# Side-chain chemistry of a minibinder against RecG

How can a helical protein grip a surface made mostly of loops? This site on the ATP-dependent DNA helicase RecG from Bacillales mixes aromatic rings, charged side chains and exposed backbone groups. A binder must cover the nonpolar parts while compensating the polar groups that it removes from water.

Target sequence: MKNKSEIMRIIQQLDHHIADDFEAQDLDFKQWNYSAVEENVNKMIKYAVCMANGGGGSVVFGVADKVRGIDNVLIGVPFDVDIKELQKRVFENTDPHIIPSFDELFYKDHSIRLLVMNVLPETPPYTITGGTATIRQGKECLPYRNNS

Starting minibinder, 75 residues: MTQAERDQAEAVEFILIARKTLFKTQAAGGSEEGLRIYSRFLAEFDRGKSREERRRVFRLYLRLLEAALRRARAQ

All structures and binding effects described here were computed rather than measured. Each variant was made from, and compared with, the parent sequence, meaning the best design up to that point. Swaps always refer to the binder.

## 1. Ser31Lys

In the Ser31Lys variant, predicted recognition of the target improved over the parent sequence. On binder helix 2, serine had hydrogen-bonded to target Asp109, whereas lysine formed a salt bridge with it. A full positive charge probably suited the carboxylate better than a neutral hydroxyl. Lys31 was carried forward.

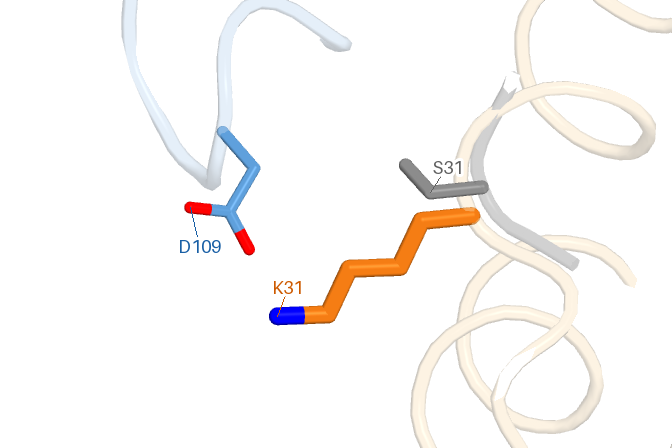
Ser31Lys beside target Asp109, with the old side chain gray, the new one orange and the target blue. These views use one predicted model apiece and draw its polar contacts as dashes; the description keeps to bonds found in a majority of the models.

## 2. Leu22Lys + Phe23Leu

Per the model, Leu22Lys + Phe23Leu severely impaired recognition. On binder helix 1, Leu22 had grazed target Ser111, and Phe23 had rested against target Asp71 and Lys108. The variant could not be placed reliably. Losing nonpolar surface may have mattered, but neither swap could be blamed alone, and both were dropped.

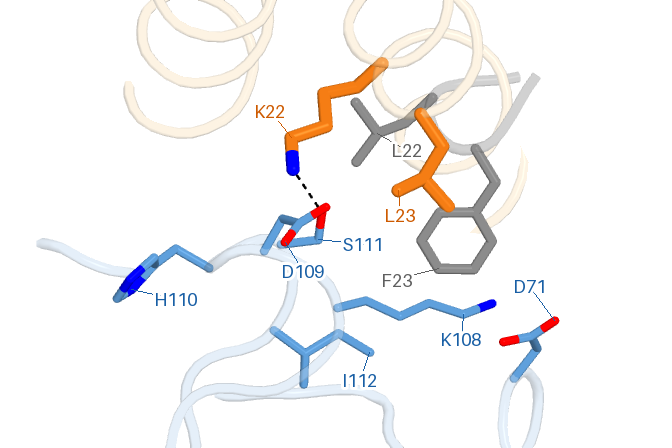
Leu22Lys + Phe23Leu near target Asp71 and Lys108 through Ile112.

## 3. Arg47Tyr + Arg54Leu

The computed effect of Arg47Tyr + Arg54Leu on binding was strongly detrimental. Binder Arg47, on helix 2, had paired with target Asp80, while Arg54, on helix 3, had leaned on target Ser35. With both charges removed, no dependable complex emerged to explain the loss. The parent sequence stood.

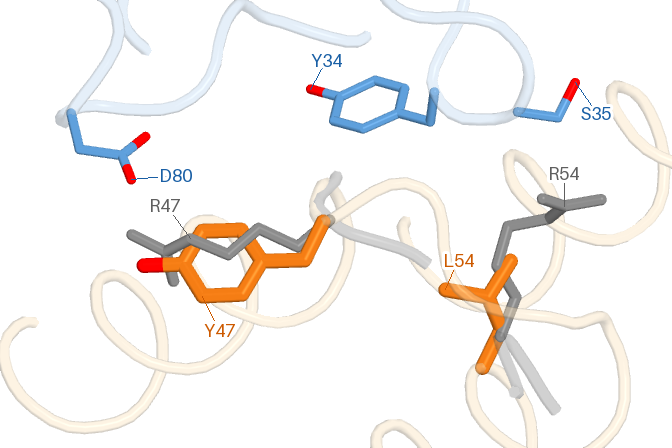
Arg47Tyr + Arg54Leu with target Tyr34, Ser35 and Asp80.

## 4. Ala4Leu

Modelling Ala4Leu suggested essentially unchanged binding. Near the start of binder helix 1, both side chains only brushed target Ser35, so the extra carbon apparently found little to cover. Elsewhere, binder Asp46 lost contact with target Val37. The swap was not kept.

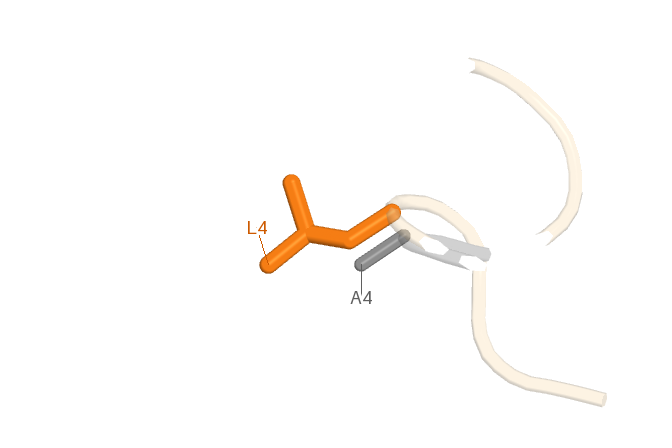
Ala4Leu, with no target residue close enough to draw.

## 5. Gln8Thr

With Gln8Thr, predicted recognition was far poorer than in the parent sequence. From binder helix 1, glutamine had hydrogen-bonded to target Gln31 and the backbone of Trp32 and Tyr34, while lying against Asn33. The variant had no trustworthy placement. Short, branched threonine probably could not span that network, and glutamine stayed.

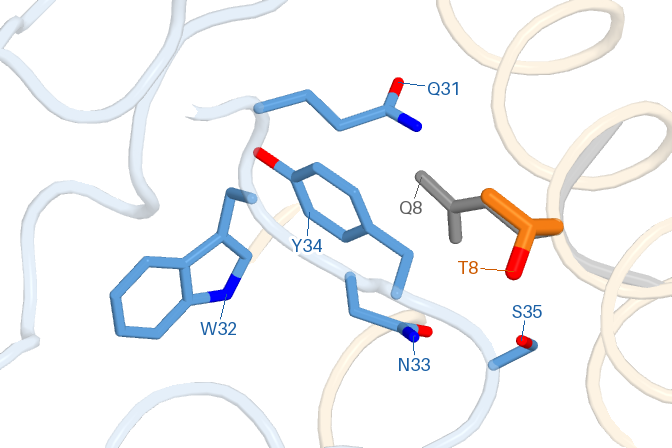
Gln8Thr laid onto the earlier design's pose, beside target Gln31 through Ser35.

## 6. Leu35Arg + Arg47Trp

The model indicated that Leu35Arg + Arg47Trp impaired recognition. On binder helix 2, Arg35 preserved leucine's contacts with target His110 and Ser111, while Trp47 traded the salt bridge to target Asp80 for contact with Val37. Binder Ile15 and Leu16 now met target Ile75, but binder Leu42 left target Phe79. The two swaps' contributions could not be separated, and neither was retained.

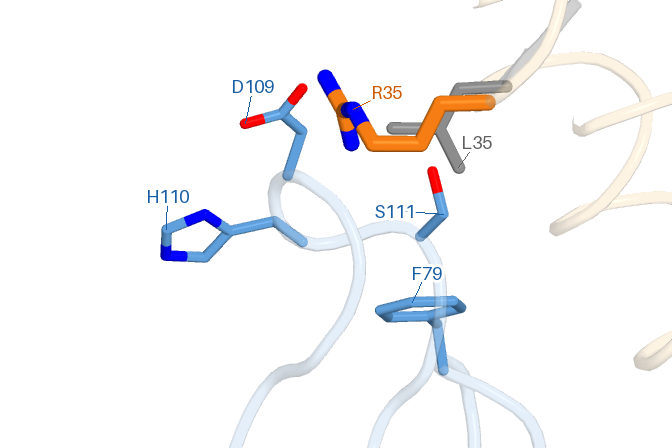
Leu35Arg among target Phe79, Asp109, His110 and Ser111.

## 7. Arg19Leu + Leu22Pro

The predicted effect of Arg19Leu + Leu22Pro was very unfavorable. Binder Arg19 had hydrogen-bonded to the target backbone at Asp71, Leu74 and Ile75 and lain against Ile112. Leucine's side chain cannot donate such bonds, and proline at the lightly contacting position 22 may have distorted helix 1. Either could explain why no convincing complex resulted. Both swaps were discarded.

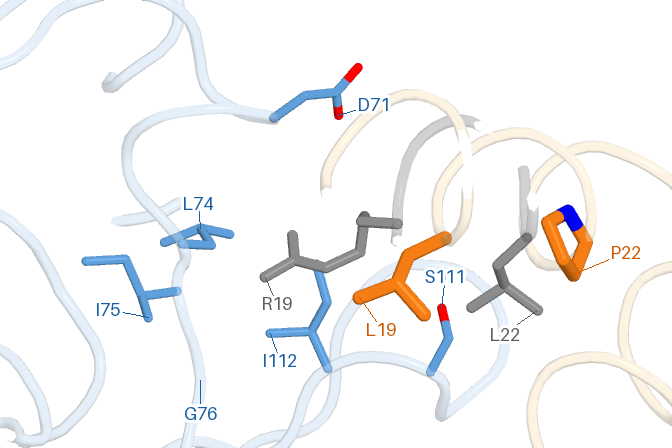
Arg19Leu + Leu22Pro laid onto the earlier design's pose, near target Asp71, Leu74, Ile75, Ser111 and Ile112.

## 8. Arg47Tyr

Modelling Arg47Tyr alone suggested poorer binding. The salt bridge to target Asp80 disappeared, and tyrosine found no lasting partner. Binder Leu35 gained contact with target Phe79, but binder Leu42 and Asp46 both lost target Tyr34, and Asp46 also lost target Val37. The ring may have unsettled the packing along helix 2, and arginine remained.

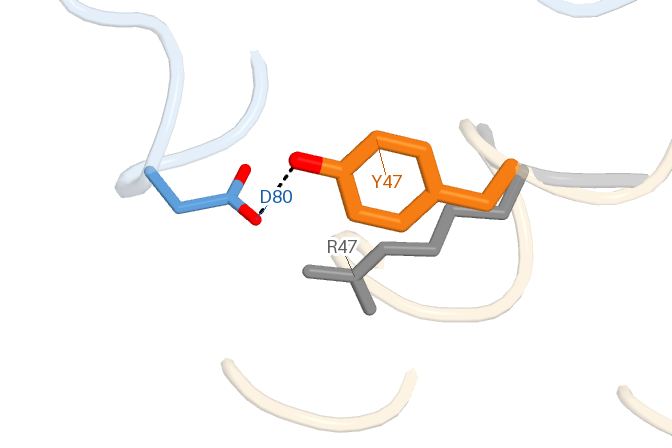
Arg47Tyr beside target Asp80.

## 9. Ala43Ile

In the Ala43Ile variant, computed recognition roughly equalled that of the parent sequence. On binder helix 2, isoleucine lay against target Asp80, which alanine had scarcely reached. However, binder Leu42 lost target Pro78, and binder Asp46 lost target Val37. Gains and losses may have cancelled, and the swap was not adopted.

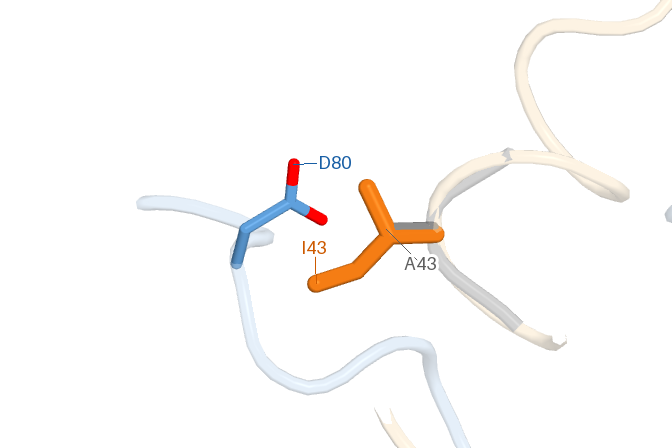
Ala43Ile beside target Asp80.

## 10. Ala11Tyr

According to the model, Ala11Tyr greatly weakened recognition. Alanine on binder helix 1 had sat just within reach of target Tyr34, and the variant yielded no reliable arrangement. A plausible inference was that the large ring had too little room. Alanine stayed.

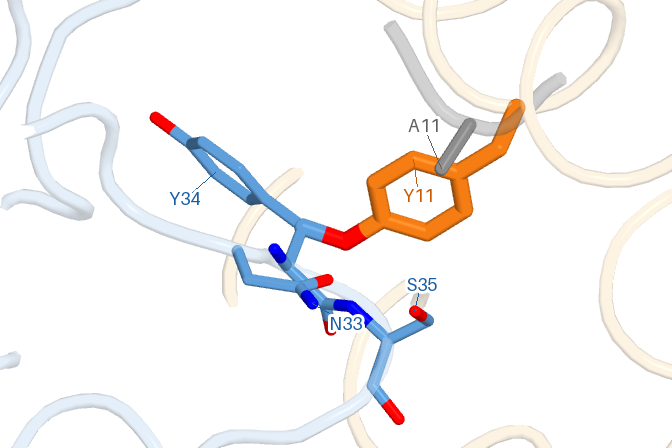
Ala11Tyr near target Asn33, Tyr34 and Ser35.

## 11. Leu42Ile

The modelled effect of Leu42Ile on binding was detrimental. Leucine on binder helix 2 had nestled among target Tyr34, Pro78 and Phe79, but isoleucine missed Phe79. The isomers differ in where they branch, so this nonpolar patch seemed sensitive to shape. Leucine was retained.

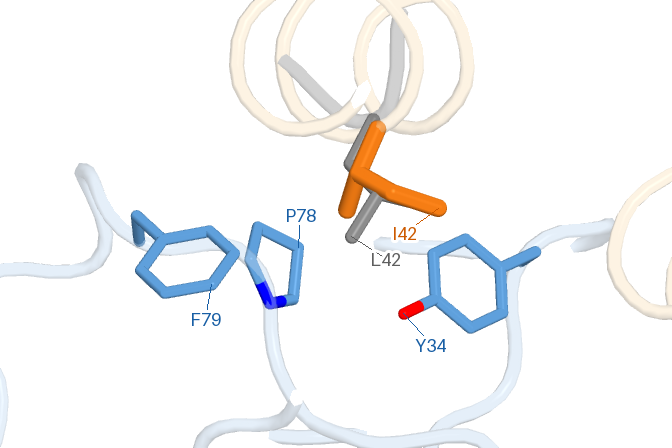
Leu42Ile among target Tyr34, Pro78 and Phe79.

## 12. Leu22Gln

Calculations on Leu22Gln suggested weaker binding. Both side chains only skimmed target Ser111, so the contacts did not explain the result. Leucine's nonpolar surface may have supported the binder's own fold around helix 1. The parent sequence was unchanged.

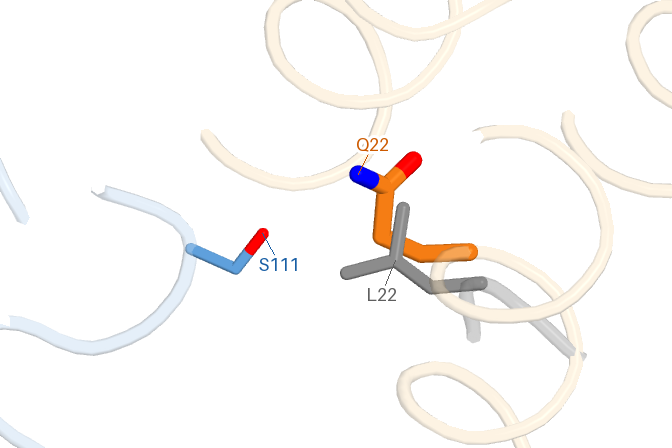
Leu22Gln beside target Ser111.

## 13. Arg47Gly

With Arg47Gly, predicted recognition was about equal to that of the parent sequence. The salt bridge to target Asp80 gave way to a hydrogen bond between the backbones of binder Gly47 and target Tyr34. The bridge therefore appeared replaceable, and tyrosine's earlier penalty may have reflected its bulk or its lack of a substitute contact. Glycine was not carried forward.

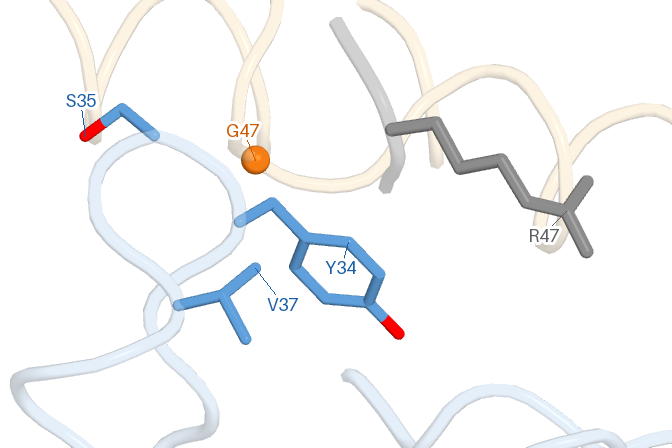
Arg47Gly, with the old binder laid onto the new pose, near target Tyr34, Ser35 and Val37.

## 14. Phe45Leu

Per the model, Phe45Leu enhanced recognition. Both residues on binder helix 2 lay against target Tyr34, while binder Leu16 lost target Asn72 and binder Asp46 lost target Val37. These contacts did not account for the gain, though the smaller leucine may have fitted the ring more comfortably. Leu45 entered the parent sequence.

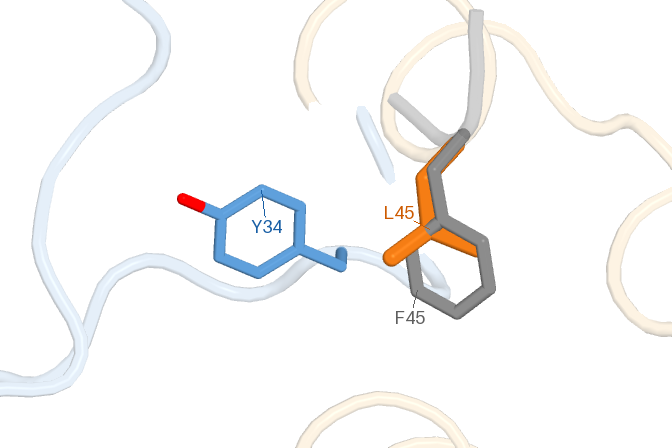
Phe45Leu beside target Tyr34.

## 15. Ala43Arg + Asp46Asn

The predicted effect of Ala43Arg + Asp46Asn on binding was favorable. On binder helix 2, Arg43 made fuller contact with target Asp80 than alanine had, although without a salt bridge. Binder Asn46 kept the hydrogen bond to target Trp32 and the contacts with Tyr34 and Pro78, and added Val37. Both swaps made the binder more positive near an acidic residue, which may have helped. Neither was tested alone, and both were kept.

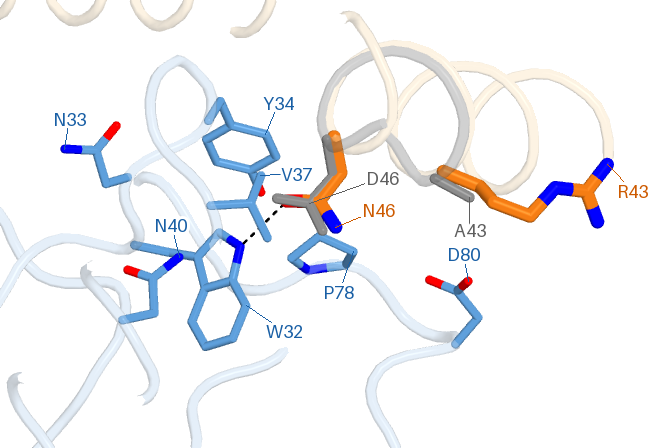
Ala43Arg + Asp46Asn near target Trp32, Tyr34, Val37, Pro78 and Asp80.

## 16. Ala11Leu

Modelling Ala11Leu suggested poorer binding. Leucine on binder helix 1 pressed against target Tyr34 and Ser35, where alanine had only grazed Tyr34. As with tyrosine at this position, crowding may have outweighed any added contact. The swap was rejected.

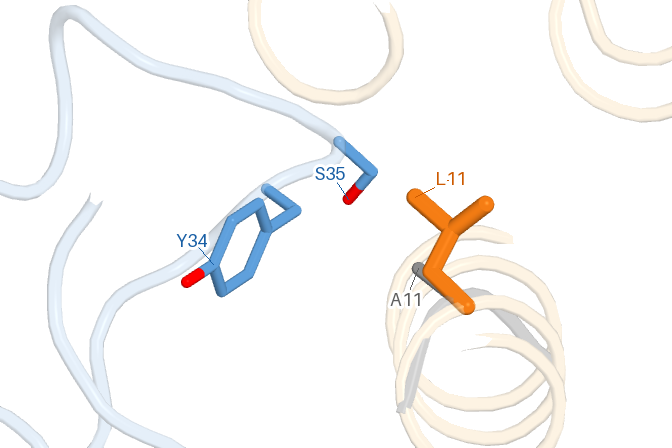
Ala11Leu beside target Tyr34 and Ser35.

## What this target wants from a binder

The best design was variant 15, carrying Ser31Lys + Ala43Arg + Phe45Leu + Asp46Asn. Its predicted binding was far better than that of the start, and its interface was modelled with confidence.

Final sequence: MTQAERDQAEAVEFILIARKTLFKTQAAGGKEEGLRIYSRFLRELNRGKSREERRRVFRLYLRLLEAALRRARAQ

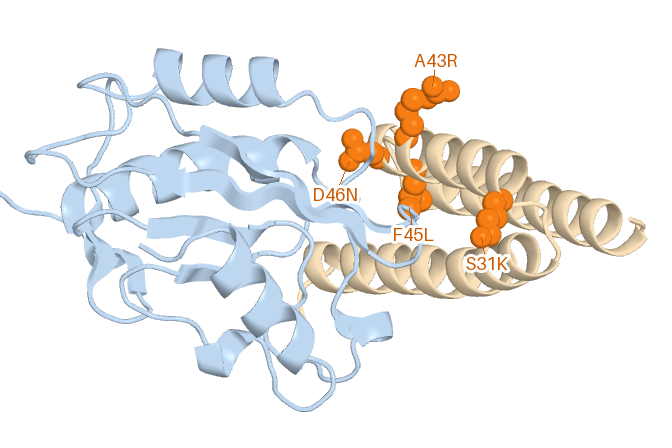
The final complex, with the target pale blue, the binder pale orange and side chains that differ from the start as orange spheres.

On binder helix 1, the predictions favored long polar side chains that reached the target backbone: Gln8 and probably Arg19, which was changed only in a pair. Binder Val12, Ile15 and Phe23 supplied packing around them. Position 11 did best as a small alanine, and position 22 as leucine.

On helix 2, the predictions favored Lys31 opposite target Asp109, and leucines at 42 and 45 against target Tyr34, with Leu42 also reaching target Pro78 and Phe79. They also favored the binder pair Arg43 and Asn46, placing a cation near target Asp80 and a neutral amide at target Trp32. Binder position 47 accepted arginine or glycine.

The changes to avoid, by these predictions, were shortening Gln8 to threonine, enlarging Ala11, making position 22 polar, moving the branch of Leu42, and placing an aromatic ring at position 47.